# Designing a minibinder for a YbhB/YbcL family protein

The target is a bacterial YbhB/YbcL family Raf kinase inhibitor-like protein.

Target sequence: MKLESDAFSANGTIPSKYTCDRQDFSPPLKWDAPPTGTQSLALIVDDPDAPMGTFVHWVLYDLPTEITNLPEAVPNDATLASGGTQGKNDFGKLGYGGPCPPSGTHRYFFKLYALDRYLELASGATKEQLEAAMNGHILAAAELIGRYSRQR

Starting binder: GFYFSDEEELRALRREIFEAAEEFDEALRELKRRGGLSPEEIKALKFLYKAFYNLSRAAYKILNEILDRR

The predicted pose of the binder on its target:
Amino acid sequence: MKLESDAFSANGTIPSKYTCDRQDFSPPLKWDAPPTGTQSLALIVDDPDAPMGTFVHWVLYDLPTEITNLPEAVPNDATLASGGTQGKNDFGKLGYGGPCPPSGTHRYFFKLYALDRYLELASGATKEQLEAAMNGHILAAAELIGRYSRQR
Amino acid sequence: GFYFSDEEELRALRREIFEAAEEFDEALRELKRRGGLSPEEIKALKFLYKAFYNLSRAAYKILNEILDRR
């Protein structure tokens, strides 16, 4: 299973369009087929380079296996029309919040998980709650790293 | 004057907000690097970082919107 974006290459720069310097909506994502037995997908986007520990930018779970991509600008709703439920990021909001590193270049990890079940968590789950629910159910994981430094 | 010299003042304010965020980020990294923080203190500083980061991000975005209209 491989996770990609049409907006940036692996380890490449995330365009400012998807950050606090511009429109700040989600980038497009796409992936290939998850392993046999997959019943749902989850996505976590986080930044381990923040000073007081990992900062969470996006929590998304219970994506149907039929979905193989997300368009840019996924709405910050509790549920997606295509299926899927959004959790709480470290901005205290549902859905995606973009890179806004106070200094330096930070790495943003887009992590996709293929799961052997639907988790059926309510909207607003934290990364920690999602990880606890996924424990023992992860069939595969994929990772895409983007980088960003503030524009002056 | 607010309007034309105000563009320069708004850019300076945006730069000051960014620089304040950089200084706060560096201060927190230094505190963590020195060690000796309890788990409760780390948790409190993470909360403070999130609040400051959210505030500075919001201010920066508002200033960008104002500047983009000019």
């Amino acid at each position: 299973m491989k996770l990609e974006s049409d907006a940036f290459s692996a380890n490449g720069t995330i365009p400012s369009k998807y950050t606090c310097d511009r429109q700040d909506f989600s980038p497009p994502l796409k992936w290939d087929a998850p392993p046999t037995g997959t019943q749902s997908l989850a996505l976590i986007v986080d930044d381990p380079d923040a000073p007081m520990g990992t900062f969470v930018h996006w929590v998304l779970y219970d994506l149907p296996t039929e979905i193989t991509n997300l368009p840019e600008a996924v709405p910050n709703d509790a549920t997606l029309a295509s299926g899927g439920t959004q959790g709480k990021n470290d901005f205290g909001k549902l859905g995606y919040g973009g890179p806004c590193p106070p200094s330096g270049t930070h790495r943003y990890f887009f992590k996709l998980y293929a799961l052997d079940r639907y988790l059926e968590l309510a909207s607003g789950a934290t990364k920690e709650q999602l990880e606890a629910a996924m424990n023992g159910h992860i069939l595969a994981a994929a990772e895409l790293i983007g980088r960003y430094s503030r524009q002056r | 004057g607010f309007y034309f010299s105000d563009e320069e003042e708004l850019r300076a304010l945006r730069r000051e907000i960014f620089e304040a965020a950089e200084e706060f980020d560096e201060a927190l990294r230094e505190l963590k690097r020195r060690g000796g923080l309890s788990p409760e203190e780390i948790k409190a500083l993470k909360f403070l970082y999130k609040a400051f980061y959210n505030l500075s991000r919001a201010a920066y975005k508002i200033l960008n919107e104002i500047l983009d209209r000019r």

All structures here come from a model, and their effects on binding are computed rather than measured.

## Step 1: Pro45 and Ile46

Q: What do proline in place of Leu45 and isoleucine in place of Lys46 do in the binder's second helix?

A: The pair scores below the starting design, which remains the running best. Both original residues touch the target's loop residue Met52. Neither replacement keeps a steady contact, although binder Ile42 now reaches Met52. Proline may disturb the helix, but its effect cannot be separated from isoleucine's.

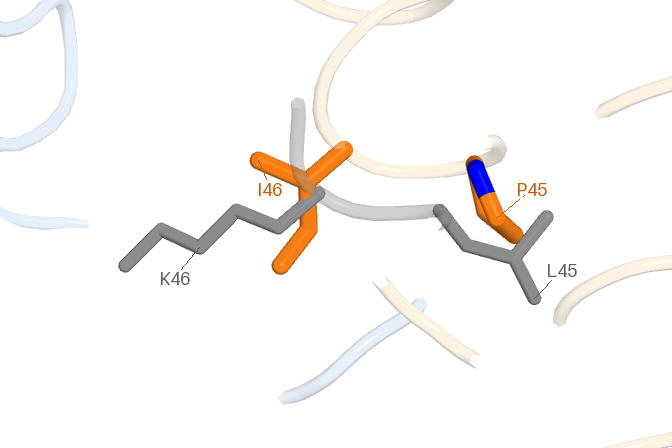
Pro45 and Ile46 with the old binder overlaid on the new pose; old side chains are gray, new ones orange and target residues blue, though none is near enough to appear here. Each close-up shows one of several predicted models, with close polar atoms joined by dashes; a bond that most other predictions lack is treated as absent in the text.

## Step 2: Glu15

Q: How does glutamate in place of Arg15, in the first helix, fare?

A: It is predicted to boost binding and joins the running best. Arginine has no lasting target contact, whereas glutamate forms a salt bridge with the target's Arg152. Offering that positive residue an opposite charge probably explains the gain.

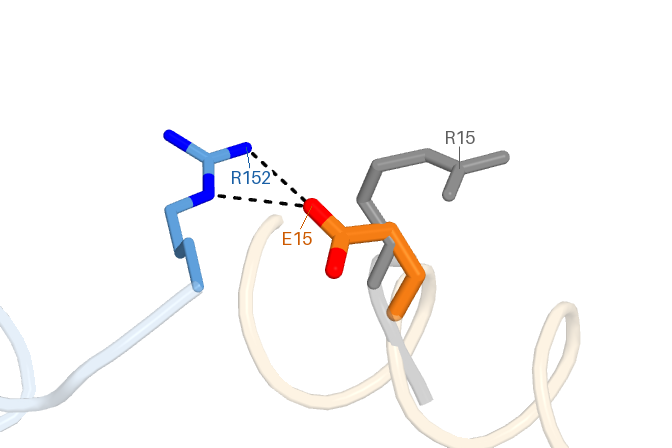
Glutamate in place of Arg15, with target Arg152.

## Step 3: Phe25

Q: What follows from phenylalanine in place of Asp25, in the first helix?

A: The design scores far below the running best. Aspartate lies against the target's Pro51 and Pro102 and hydrogen-bonds to its Ser103. Phenylalanine keeps only Pro102, and binder Arg29 loses its hydrogen bond to the backbone of target Asp49. A bulky ring with no polar group seems to unsettle this patch.

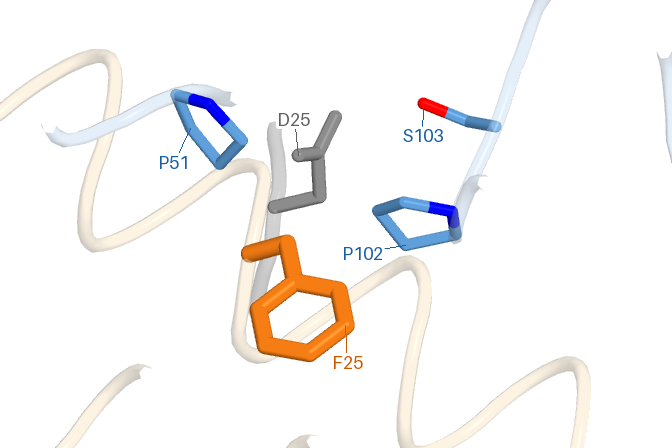
Phenylalanine in place of Asp25, with target Pro51, Pro102 and Ser103.

## Step 4: Arg53

Q: What about arginine in place of Tyr53, midway along the second helix?

A: This is expected to be a weaker binder, and tyrosine stays. Tyrosine sits among the target's Phe55, Phe91, Cys100 and Pro102, and hydrogen-bonds to the Cys100 backbone. Arginine keeps that bond but loses Phe91. A flexible, charged chain may suit these nonpolar surroundings less well than a ring.

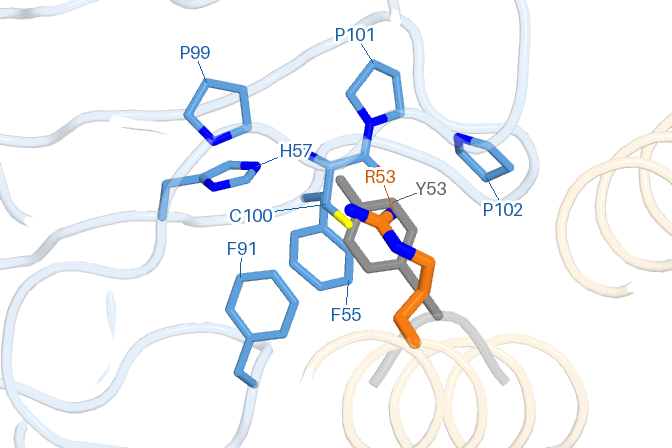
Arginine in place of Tyr53, with target Phe55, Phe91, Cys100 and Pro102.

## Step 5: Trp53

Q: How does tryptophan in place of Tyr53 compare?

A: It scores below the running best. Tryptophan touches the target's Cys100 and Pro102 but gives up both phenylalanines and the backbone hydrogen bond. Binder Arg57 and Asn64 gain hydrogen bonds, apparently without making up the loss. The double ring may be too large to sit as tyrosine does.

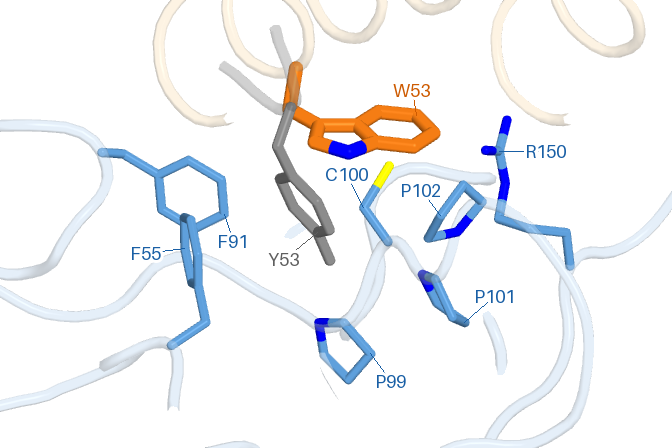
Tryptophan in place of Tyr53, with target Phe55, Phe91, Cys100 and Pro102.

## Step 6: Glu29 and Trp53

Q: What happens with glutamate in place of Arg29 and tryptophan in place of Tyr53?

A: The pair is predicted to diminish binding sharply and is dropped. The model cannot place this binder reliably, so its contacts are unknown. Arg29, in the first helix, normally touches the target's Pro51 and hydrogen-bonds to its Asp49 backbone. Tryptophan alone costs less, suggesting that the charge reversal adds harm.

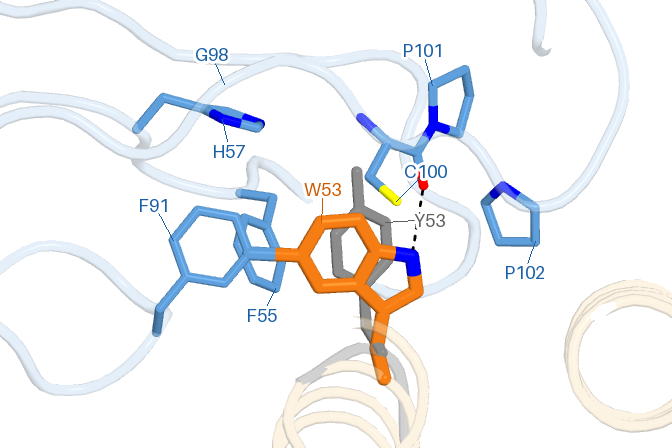
Tryptophan in place of Tyr53, with target Phe55, Phe91, Cys100 and Pro102.

## Step 7: Trp46 and Met60

Q: What comes of tryptophan in place of Lys46 and methionine in place of Tyr60, both in the second helix?

A: The design scores about level with the running best and is not adopted. Lysine touches only the target's Met52, while tryptophan also covers Ala50, Gly53, Thr54 and Phe55. Methionine, however, only grazes target Arg150, which tyrosine rests against. A gain and a loss may cancel, or both mutations may matter little.

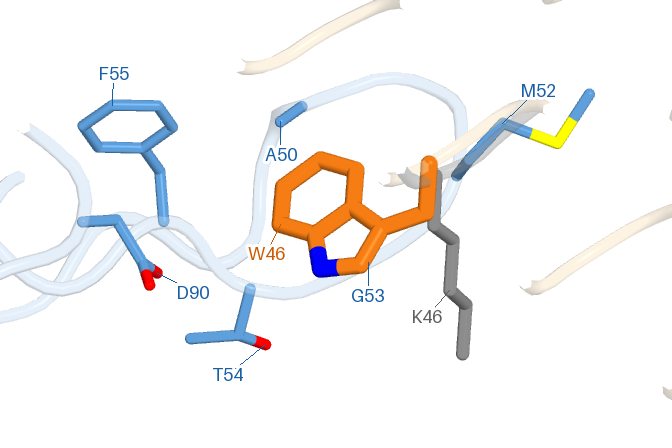
Tryptophan in place of Lys46, with target Ala50, Met52, Gly53, Thr54 and Phe55.

## Step 8: Phe46

Q: What does phenylalanine in place of Lys46 do?

A: It is expected to make a stronger binder and is carried forward. The ring extends the contact from the target's Met52 to Gly53 and Thr54. Binder Ile42 also reaches Met52, and binder Tyr49 reaches target Pro102. A flat, nonpolar face probably covers this loop better than lysine can.

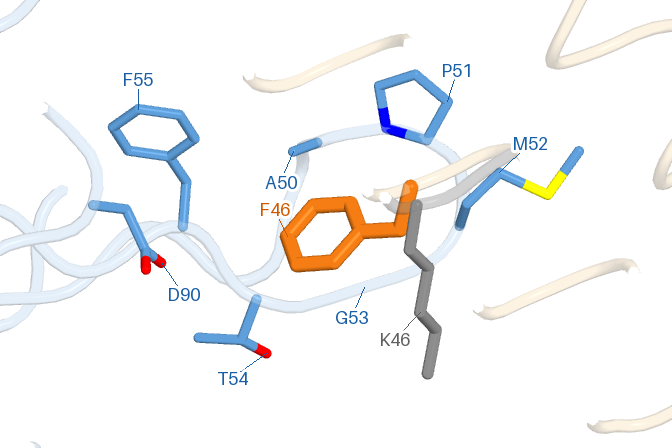
Phenylalanine in place of Lys46, with target Met52, Gly53 and Thr54.

## Step 9: Leu53 and Glu64

Q: How do leucine in place of Tyr53 and glutamate in place of Asn64 fare in the second helix?

A: Together they score below the running best. Leucine keeps the target's Phe55, Phe91 and Cys100 but cannot form tyrosine's hydrogen bond, and binder Phe46 slips off target Gly53 and Thr54. Asn64 only brushes target Cys20, while glutamate makes a salt bridge with target Arg22. The losses seem to outweigh that bridge, though neither mutation is tested alone.

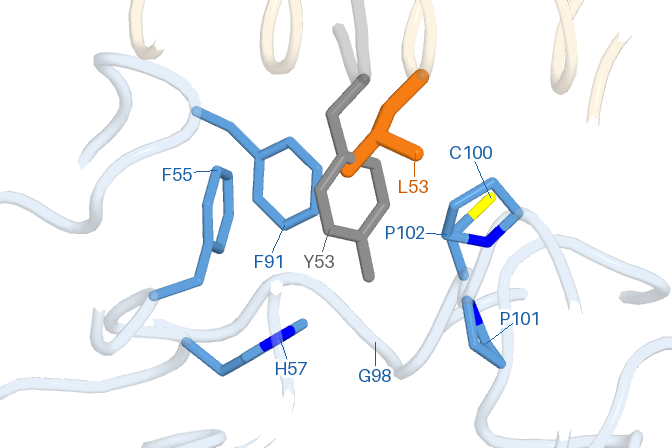
Leucine in place of Tyr53, with target Phe55, Phe91 and Cys100.

## Step 10: Gln49

Q: What is the effect of glutamine in place of Tyr49, in the second helix?

A: It is predicted to diminish binding, so tyrosine stays. The ring spans the target's Ala50, Pro51, Phe55 and Pro102. Glutamine gains a hydrogen bond to the target's Met52 backbone but leaves Phe55 and Pro102, while binder Tyr53 loses target Phe91 and Cys100. Tyr49 appears both to bridge the target's loops and to position its neighbor.

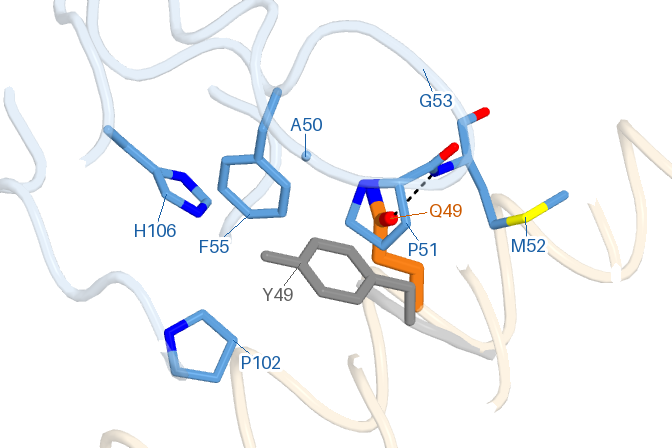
Glutamine in place of Tyr49, with target Ala50, Pro51, Met52, Phe55 and Pro102.

## Step 11: Lys46 and Gln49

Q: What about lysine in place of Phe46, together with glutamine in place of Tyr49?

A: This design scores below the running best. Lysine touches the target's Met52 without reaching Gly53 or Thr54. Glutamine again bonds to the Met52 backbone but misses Phe55 and Pro102. The result fits steps 8 and 10, which each favor the aromatic residue.

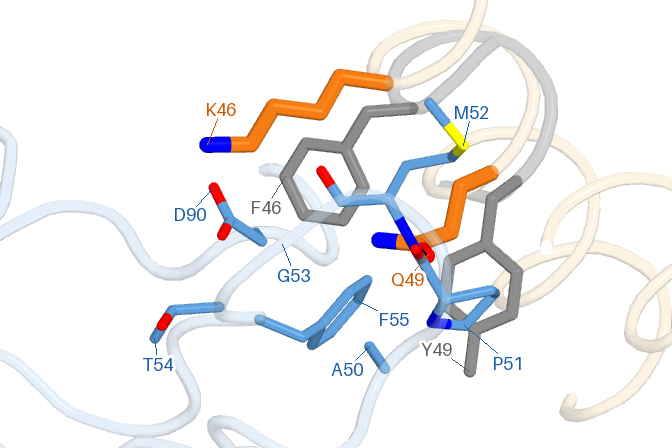
Lysine in place of Phe46 and glutamine in place of Tyr49, with target Pro51, Met52, Gly53, Thr54 and Phe55.

## Step 12: Ile50

Q: What does isoleucine in place of Lys50 change in the second helix?

A: A weaker binder is expected, and lysine stays. Both side chains touch the target's Phe55 and Asp90, but only lysine forms a salt bridge with Asp90. With no other contacts changing, the missing charge is the likely cause.

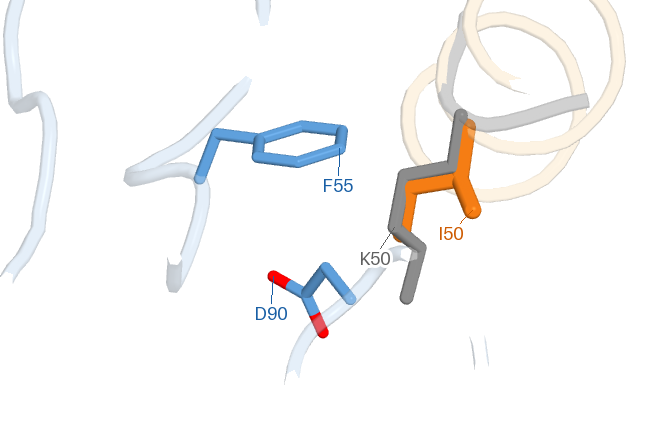
Isoleucine in place of Lys50, with target Phe55 and Asp90.

## Step 13: Ser18 and His53

Q: How do serine in place of Phe18 and histidine in place of Tyr53 fare?

A: The pair scores above the running best and replaces it. In the first helix, Phe18 lies against the target's Arg150 and Arg152, whereas serine hardly reaches Arg150, and binder Glu15 loses its salt bridge. Histidine keeps target Phe55, Phe91 and Cys100 and adds Pro102, without tyrosine's hydrogen bond. A compact ring may fit well here, but the contacts do not clearly explain the gain, and neither mutation can be credited alone.

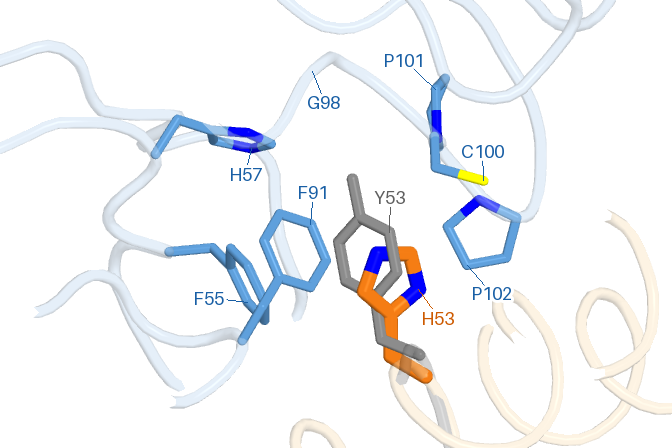
Histidine in place of Tyr53, with target Phe55, Phe91, Cys100 and Pro102.

## Step 14: Gln49 alongside His53

Q: What does glutamine in place of Tyr49 do in this background?

A: It scores far below the running best. The model finds no dependable arrangement for the complex, so glutamine's contacts cannot be read. Tyrosine's reach across the target's Ala50, Pro51, Phe55 and Pro102 may matter even more with Ser18 and His53 in the binder.

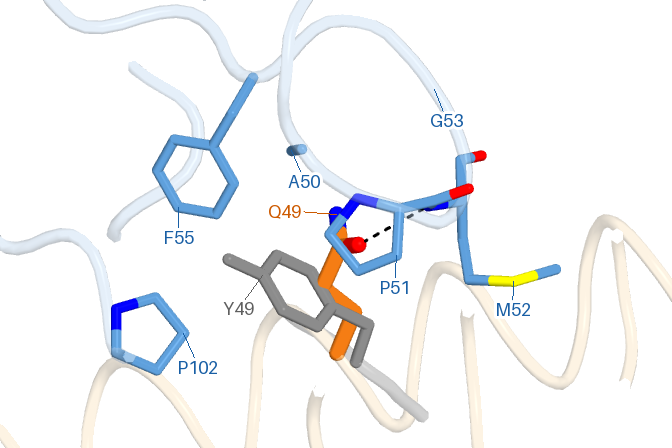
Glutamine in place of Tyr49, with target Ala50, Pro51, Phe55 and Pro102.

## Step 15: Gln49 and His57

Q: What follows from glutamine in place of Tyr49 and histidine in place of Arg57, both in the second helix?

A: A much weaker binder is expected, and the running best stands. Glutamine again trades the target's Ala50, Phe55 and Pro102 for Met52. Histidine keeps arginine's contacts with target Cys20, Phe91 and Cys100, but meets target Asp24 through a hydrogen bond instead of a salt bridge. Glutamine alone causes a large drop, so this result says little about histidine.

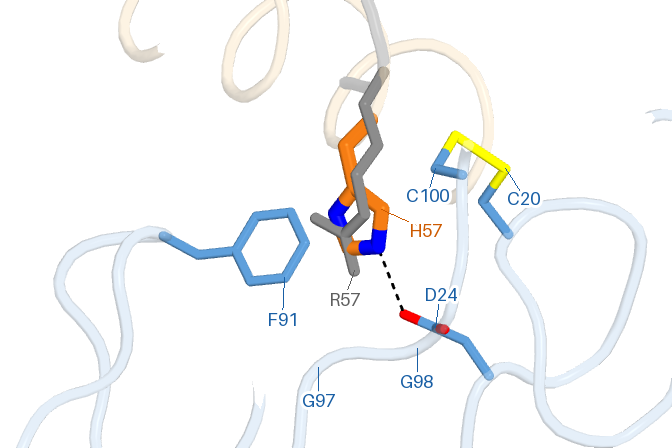
Histidine in place of Arg57, with target Cys20, Asp24, Phe91 and Cys100.

## Step 16: Ser54 and His57

Q: What comes of serine in place of Asn54 and histidine in place of Arg57?

A: The pair is predicted to boost binding and becomes the running best. Serine, like asparagine, touches the target's Phe91 and hydrogen-bonds to its Asp90 backbone. Histidine leaves target Cys20 but keeps Phe91 and Cys100, and hydrogen-bonds to Asp24. It also removes a positive charge near target Lys93, which may ease repulsion. Binder Ser18 gains a hydrogen bond to target Arg150. Each mutation's share is unknown.

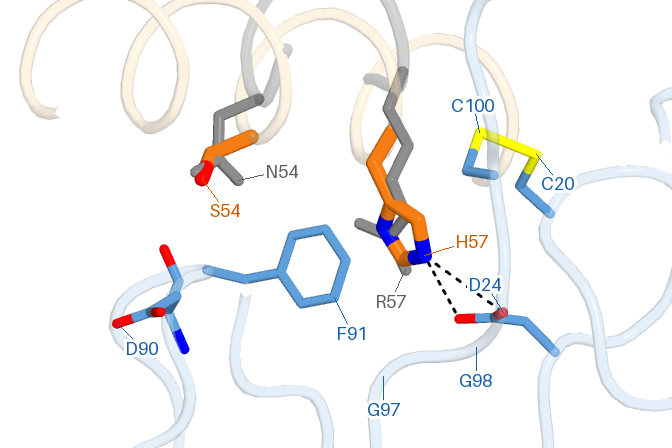
Serine in place of Asn54 and histidine in place of Arg57, with target Asp24, Asp90, Phe91 and Cys100.

## What this target wants from a binder

The best design overall carries Glu15, Ser18, Phe46, His53, Ser54 and His57. It scores far above the start, with a confidently modelled interface.

Final binder: GFYFSDEEELRALREEISEAAEEFDEALRELKRRGGLSPEEIKALFFLYKAFHSLSHAAYKILNEILDRR

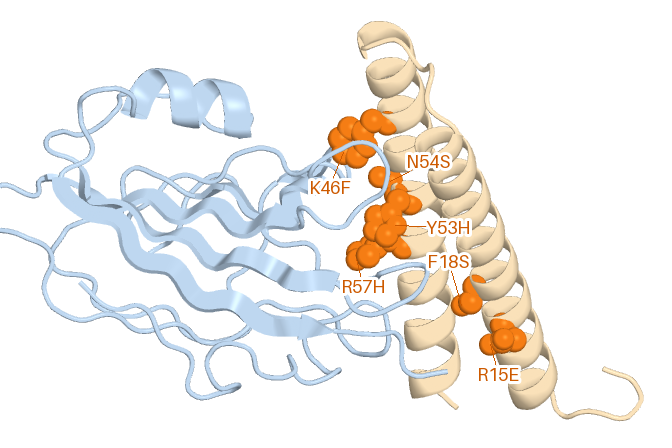
The final complex, with the target pale blue, the binder pale orange and side chains that differ from the start as orange spheres.

The predictions favor an aromatic center on the binder's second helix. Phenylalanine at 46 covers the target's Met52 loop, and tyrosine at 49 spans its Pro51, Phe55 and Pro102. Position 53 appears to suit a moderately sized ring against target Phe55, Phe91 and Cys100, with histidine favored in combination with Ser18.

Around that center, they favor well-matched polar partners: binder Asp25 for target Ser103, binder Arg29 for the target's Asp49 backbone, and binder Lys50 for target Asp90. Serine at 54 and histidine at 57 are supported as a pair. Glutamate at 15 helps when introduced, although its salt bridge is absent from the final model.

The predictions argue against phenylalanine at 25, glutamine at 49, isoleucine at 50, and arginine or tryptophan at 53. Glutamate at 29, proline at 45 and leucine at 53 are also suspect, though each appears only alongside another mutation.